# Designing a minibinder against a chorismate mutase

Target, chorismate mutase from Legionella israelensis: MSSIEQLRQKIENIDHDIIKHLAQRQELSRQIGLLKSKEGKAIIDPAQEKKLFRLYGQWCEKYHLPQSFIKNLFRIIIDYSRMVQKT

Starting binder, 90 residues: GEEAEREARRFYQDMLDMLEDDLEEKVRFGGDLSLEGILEKFQERQRSDTAEVVEEAEERGDEEKARAQRELAEEYAEEAKELYERYANQ

Here is the predicted structure of the unmutated complex.
């Protein structure tokens, strides 16, 4: 197996872990949505989102990733989580 | 009332803080969007989020919340433009 093929296989394993963690994140978000409904809290929470995006910025610096790319990615993820919490 | 107004101010201040973070990131590190593009994305999100909060408030009959949210949305839309201008004029 070539070194390129070995690296591609490692990427596939990482992509599987990414999808697994996204599924876990979405389940936690769903549970938060149920608690918000029970407590009469709004789904949109800019204070929490501000906290998260500042953490993402810190982690991007730690792992040497572009902040704009990661913030765009998590905006998509969070928008989907908001949608699921409404339903 | 004063509680509904205070809550709406906190809501939009947190959104404005995120806009400032994005504008600072562009200035410091660059990115795909221009400063104007960053403002336009913020304006679109502010309108969408405002509409959603107002709809929820109206569905439960909370007229004070709906009114305060609309009024502060307009105030903070202007503040967002002023914030953008401070970065665009550097």
């Amino acid at each position: 197996m070539s070194s390129i093929e070995q690296l591609r296989q490692k990427i596939e394993n990482i992509d599987h872990d990414i999808i697994k963690h996204l599924a876990q994140r979405q389940e936690l978000s769903r549970q938060i949505g149920l608690l918000k409904s029970k407590e009469g809290k709004a789904i949109i929470d800019p204070a929490q989102e501000k906290k998260l995006f500042r953490l993402y910025g810190q982690w991007c610096e730690k792992y040497h990733l572009p902040q704009s790319f990661i913030k765009n990615l998590f905006r998509i993820i969070i928008d989907y989580s908001r949608m699921v919490q409404k339903t | 009332g004063e509680e509904a107004e205070r809550e709406a101010r906190r809501f939009y201040q947190d959104m404005l803080d995120m806009l400032e973070d994005d504008l600072e990131e562009k200035v410091r590190f660059g990115g795909d969007l221009s400063l104007e593009g960053i403002l336009e994305k913020f304006q679109e999100r502010q309108r969408s989020d405002t509409a959603e909060v107002v709809e929820e408030a109206e569905e439960r009959g909370d007229e004070e919340k709906a009114r305060a949210q609309r009024e502060l949305a307009e105030e903070y839309a202007e503040e967002a433009k002023e914030l953008y201008e401070r970065y665009a004029n550097q």

The site spans a target loop around Ile44 and helical surfaces bearing Pro46, Gln67 and many basic residues, including Lys50, Arg54, Arg75 and Arg82. The binder meets it with its first two helices. All structures and outcomes here are computed, and none has been confirmed by experiment. Each round modifies the baseline, the best design so far.

## The two binder helices

What happens when the binder changes aspartate 14 to tryptophan, aspartate 21 to glutamine and aspartate 49 to phenylalanine? Binding is predicted to weaken sharply, and the starting design remains the baseline. The aspartates form salt bridges with target Lys50, Arg54 and Arg82, respectively. Losing their charges may be responsible, but the variant cannot be placed reliably, and no substitution can be singled out.

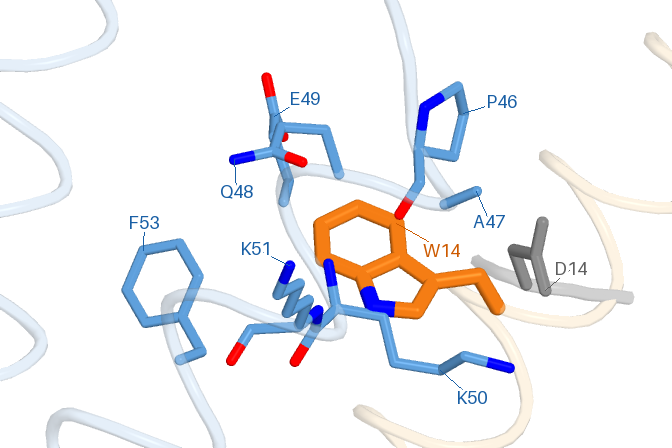
Aspartate 14 to tryptophan, overlaid on the earlier pose near target Pro46, Ala47 and Lys50, with the old side chain gray, the new one orange and target residues blue. In every panel, a dashed line is a polar contact in that particular model; the text goes by what most predictions agree on, which may be fewer bonds.

What about aspartate 17 to serine, glutamate 25 to proline and glutamate 52 to asparagine? This variant underperforms heavily in silico and is dropped. Its binding position is uncertain. It gives up the acids that pair with target Lys50, Lys71 and Lys86, and proline may also distort helix 1.

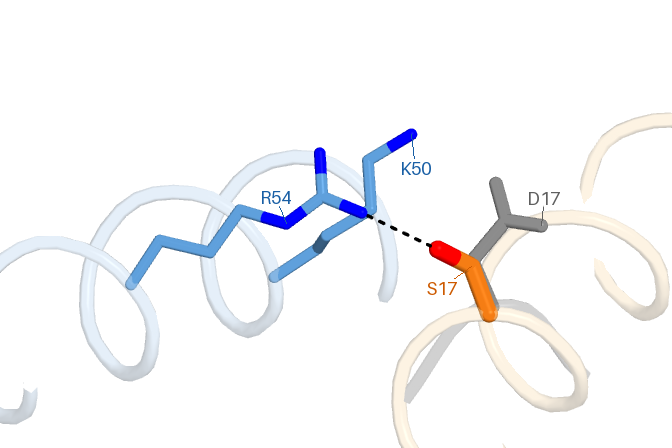
Aspartate 17 to serine, near target Lys50 and Arg54.

How does phenylalanine 11 to tyrosine fare? It is predicted to impair binding and is discarded. Both rings rest against target Ile44 and Pro46, so the contacts offer no explanation, though a hydroxyl may suit this nonpolar patch poorly.

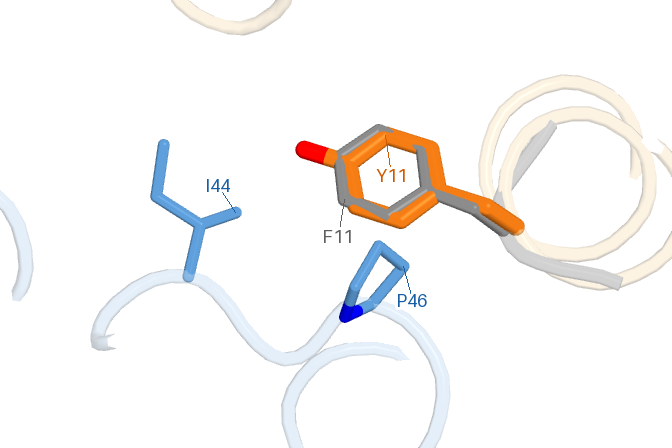
Phenylalanine 11 to tyrosine, beside target Ile44 and Pro46.

What does arginine 45 to histidine do in helix 2? It underperforms in silico, so arginine stays. Although close to the like charges of target Arg75 and Arg82, arginine forms a salt bridge with target Asp79. Histidine hydrogen-bonds to Arg75 but loses that bridge, a likely cost. Binder Glu25 also loses its hydrogen bond to target Ser68.

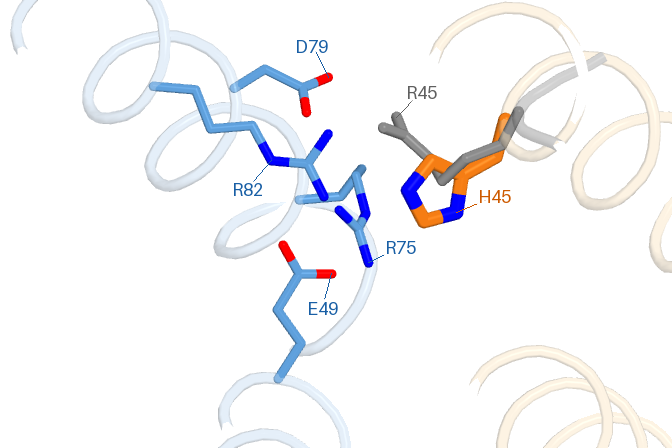
Arginine 45 to histidine, near target Arg75, Asp79 and Arg82.

What follows from methionine 18 to serine, glutamate 25 to tyrosine and aspartate 49 to leucine? The combination is predicted to impair binding severely and is abandoned. No dependable arrangement of the complex emerges. Met18 normally lies against target Pro46, Glu49 and Lys50, a surface serine is probably too small to cover, but the removal of both acids could also matter.

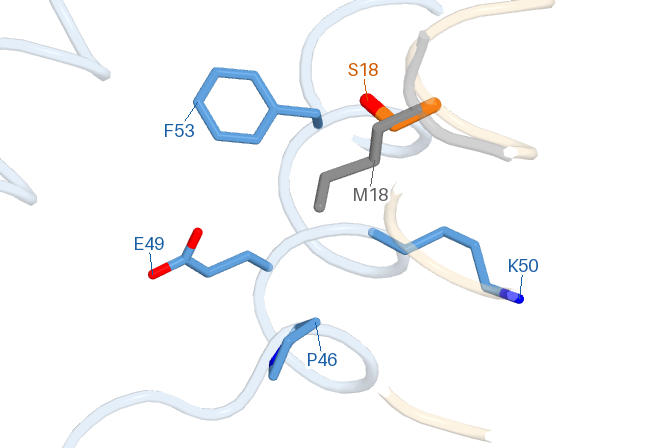
Methionine 18 to serine, overlaid on the earlier pose near target Pro46, Glu49 and Lys50.

How does aspartate 17 to glutamine compare on its own? Binding is predicted to weaken, and the baseline stands. The salt bridge with target Lys50 becomes a neutral hydrogen bond, and binder Met18 loses touch with target Pro46. A polar group apparently cannot replace the charge.

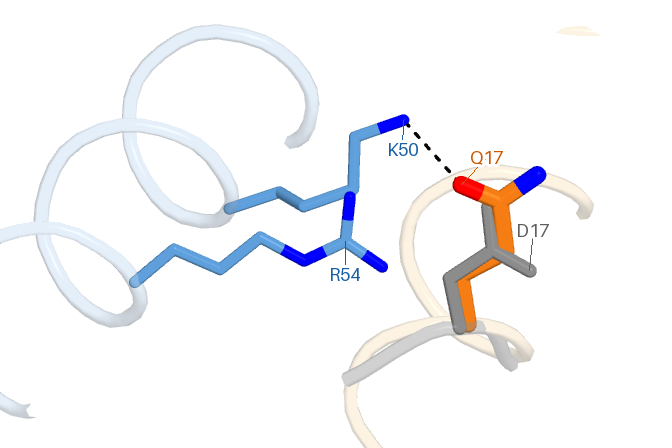
Aspartate 17 to glutamine, near target Lys50 and Arg54.

## Helix 1 and the binder's loops

What comes of phenylalanine 11 to tryptophan, phenylalanine 29 to glutamate and aspartate 62 to asparagine? Together they are predicted to improve binding, and all enter the baseline. Trp11 keeps the packing on target Ile44 and Pro46. Glu29 grazes target Gln67, where phenylalanine had no stable contact, and loop position 62 has no lasting partner before or after. Binder Arg60 now hydrogen-bonds to the backbone of target Gly40 and Lys41. The gain cannot be assigned to any one substitution.

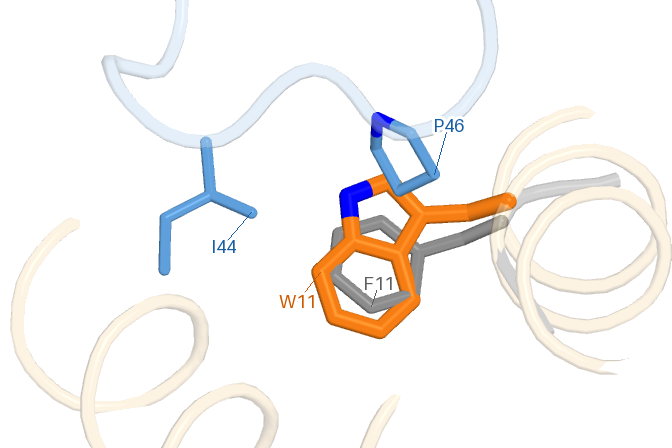
Phenylalanine 11 to tryptophan, beside target Ile44 and Pro46.

What is the effect of glutamate 25 to valine? It outperforms the baseline in silico and is carried forward. Valine still packs against target Gln67 but gives up a salt bridge with Lys71 and a hydrogen bond to the Ser68 backbone, while binder Trp11 slips off Ile44. Binder Glu29, however, gains a hydrogen bond to the Gln67 backbone. The compact side chain may let this end of the helix settle better.

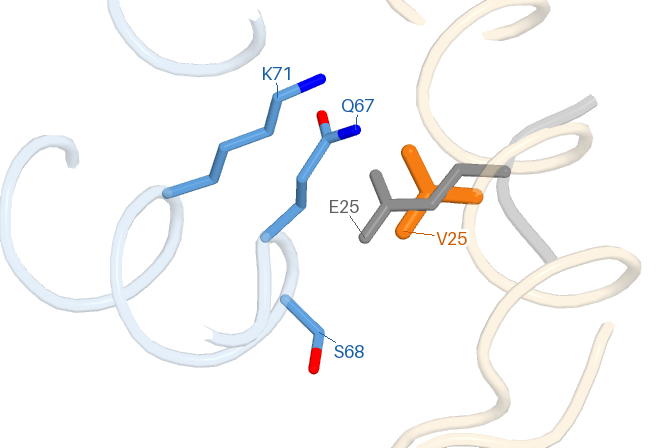
Glutamate 25 to valine, near target Gln67, Ser68 and Lys71.

What about leucine 33 to aspartate, in a binder loop? Predicted binding is essentially unchanged, and leucine is retained. Neither residue holds a contact with the target. Binder Trp11 regains target Ile44, as it does in several later rounds, without evident benefit.

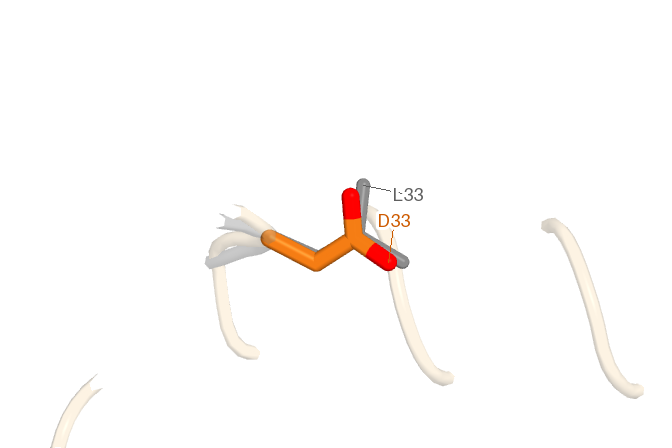
Leucine 33 to aspartate, with no target residue near enough to show.

## The charged face and its margins

What does reversing a charge, arginine 45 to glutamate, do? It is predicted to impair binding and is rejected. Glutamate makes a salt bridge with target Arg75, replacing an apparent repulsion, yet forfeits the bridge to target Asp79. As with histidine, this suggests that reaching Asp79 matters more than relieving the nearby like charges.

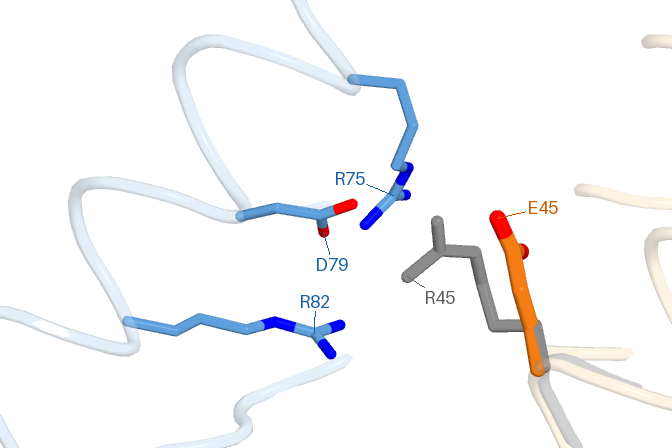
Arginine 45 to glutamate, near target Arg75, Asp79 and Arg82.

How does aspartate 21 to threonine perform? It underperforms in silico, leaving the baseline in place. The salt bridge with target Arg54 disappears, and threonine only brushes target Lys71. A short, neutral side chain seems a poor partner for this basic surface.

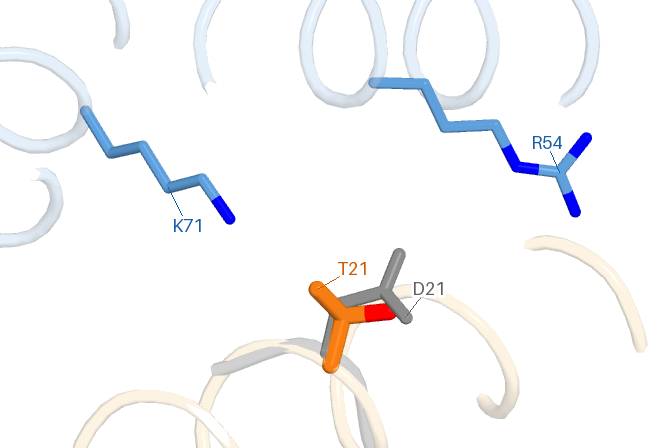
Aspartate 21 to threonine, near target Arg54 and Lys71.

What if the binder takes aspartate 14 to serine, arginine 28 to lysine and lysine 41 to methionine? Binding is predicted to weaken, and none is kept. Ser14 still touches target Pro46 but loses Ala47 and the Lys50 salt bridge. The other positions shed only faint contacts, 28 with target Glu61 and Gln67, and 41 with target Asn72. Position 14 is the likeliest cause, though it is not tested alone.

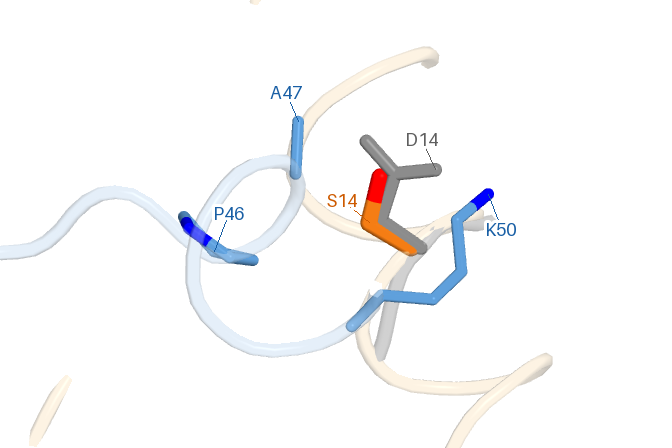
Aspartate 14 to serine, near target Pro46, Ala47 and Lys50.

What does glutamate 59 to glutamine change? The variant performs about level with the baseline in silico and is not adopted. This helix 2 position has no persistent target contact in either form, which probably explains why its charge matters little.

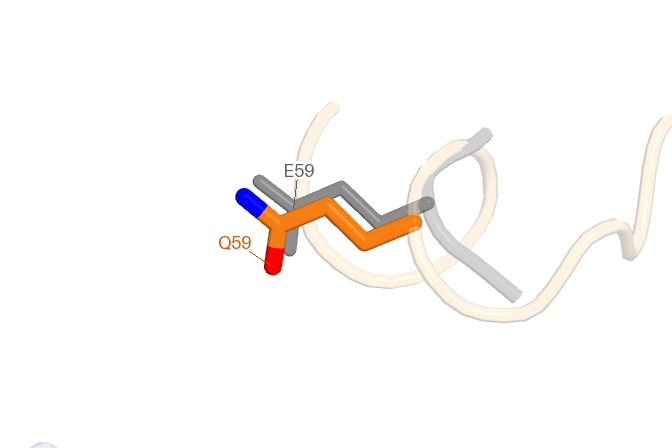
Glutamate 59 to glutamine, with no target residue within drawing range.

How does aspartate 17 to asparagine turn out? It is predicted to weaken binding, so aspartate remains. Asparagine has nearly the same shape and still lies against target Lys50, but cannot form the salt bridge. Together with the glutamine result, this points to charge as the requirement.

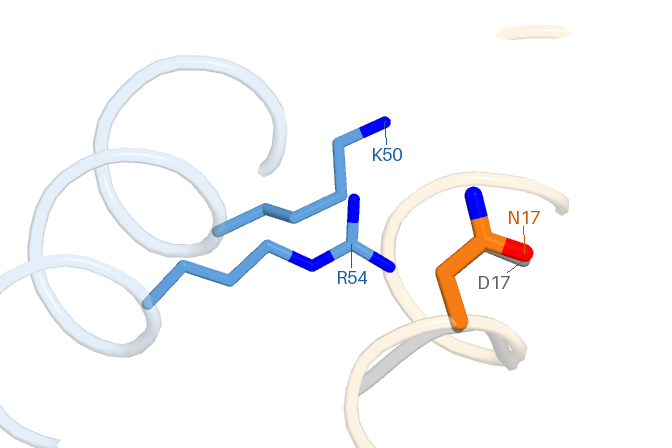
Aspartate 17 to asparagine, near target Lys50 and Arg54.

What happens with aspartate 49 to glutamate? The variant underperforms in silico and is set aside. Packing on target Ile44 and the salt bridge with Arg82 both survive, but the longer side chain approaches the target's own Glu49. Repulsion between the acids may account for the loss.

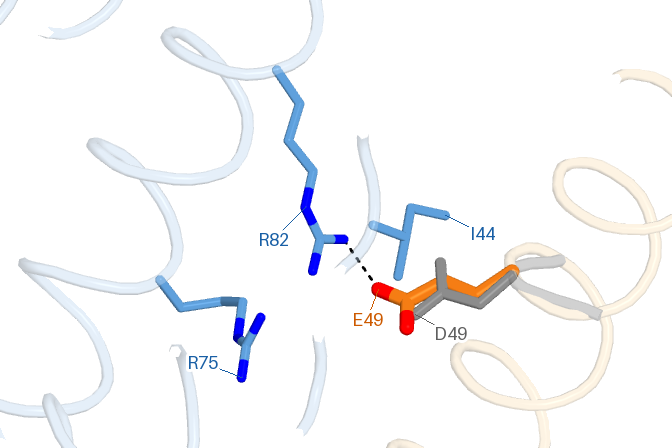
Aspartate 49 to glutamate, near target Ile44, Arg75 and Arg82.

And glutamate 29 to glutamine? This substitution is predicted to impair binding and is not kept. Glutamine stays against target Gln67 but loses the hydrogen bond to its backbone. A carboxylate is generally a stronger acceptor than an amide, which may explain the preference.

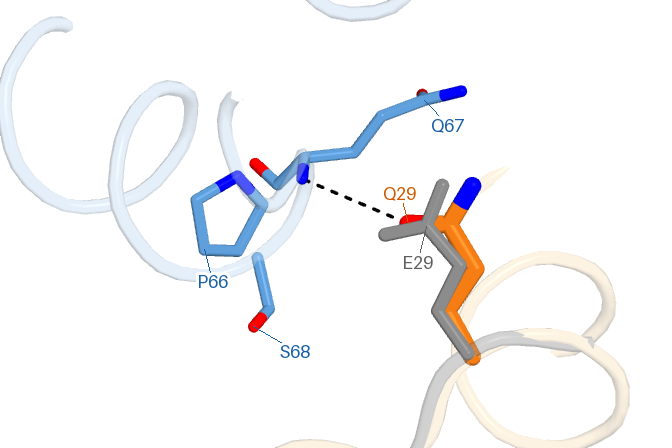
Glutamate 29 to glutamine, near target Pro66, Gln67 and Ser68.

What results from methionine 15 to valine, serine 34 to threonine and glutamate 52 to tyrosine? Predicted binding barely moves, and the baseline is unchanged. Val15 preserves the contact with target Pro46, and loop position 34 stays unengaged. Tyr52 trades the salt bridge with target Lys86 for packing against that lysine and Ile43, while keeping Ile44. The extra packing may offset the lost charge, although the combined substitutions could mask one another.

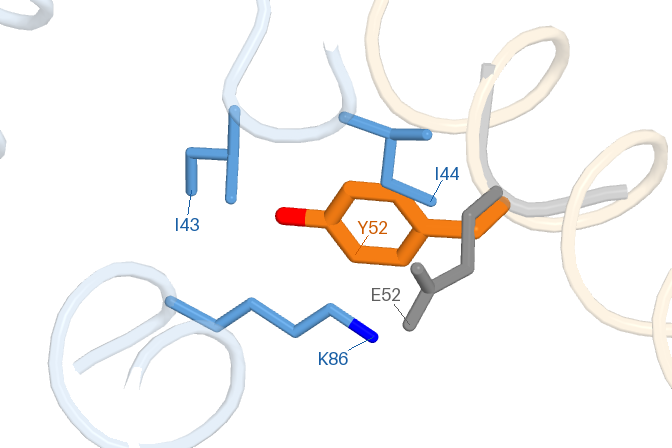
Glutamate 52 to tyrosine, near target Ile43, Ile44 and Lys86.

## The complete interface

The best design carries phenylalanine 11 to tryptophan, glutamate 25 to valine, phenylalanine 29 to glutamate and aspartate 62 to asparagine. It far outperforms the starting binder in silico, with a confidently modelled interface.

Its sequence is: GEEAEREARRWYQDMLDMLEDDLEVKVREGGDLSLEGILEKFQERQRSDTAEVVEEAEERGNEEKARAQRELAEEYAEEAKELYERYANQ

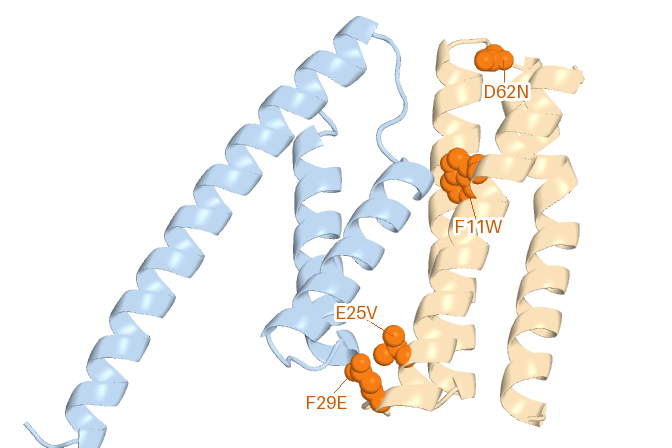
The final complex, with the target pale blue, the binder pale orange and side chains that differ from the start shown as orange spheres.

The predictions favor acids along binder helix 1 facing the target's basic residues: Asp14 and Asp17 at Lys50, and Asp21 at Arg54. Binder Asp22 also pairs with target Lys71, though it is never varied. Binder Trp11, Met15 and Met18 provide nonpolar cover for target Pro46. At target Gln67, the preferred partners are a compact valine at 25 and a glutamate at 29 that bonds to the backbone.

On helix 2, the predictions favor Arg45 reaching target Asp79 and the short Asp49 pairing with target Arg82. Binder Glu52 and Val53 lie against target Ile44, and Arg60 holds the backbone of target Gly40. Positions 15 and 52 appear more tolerant, as do the noncontacting 33, 34 and 59.

The changes to avoid, by these predictions, are neutral replacements at 17, 21 or 29, tyrosine at 11, histidine or glutamate at 45, a longer acid at 49, and removing several interface acids at once.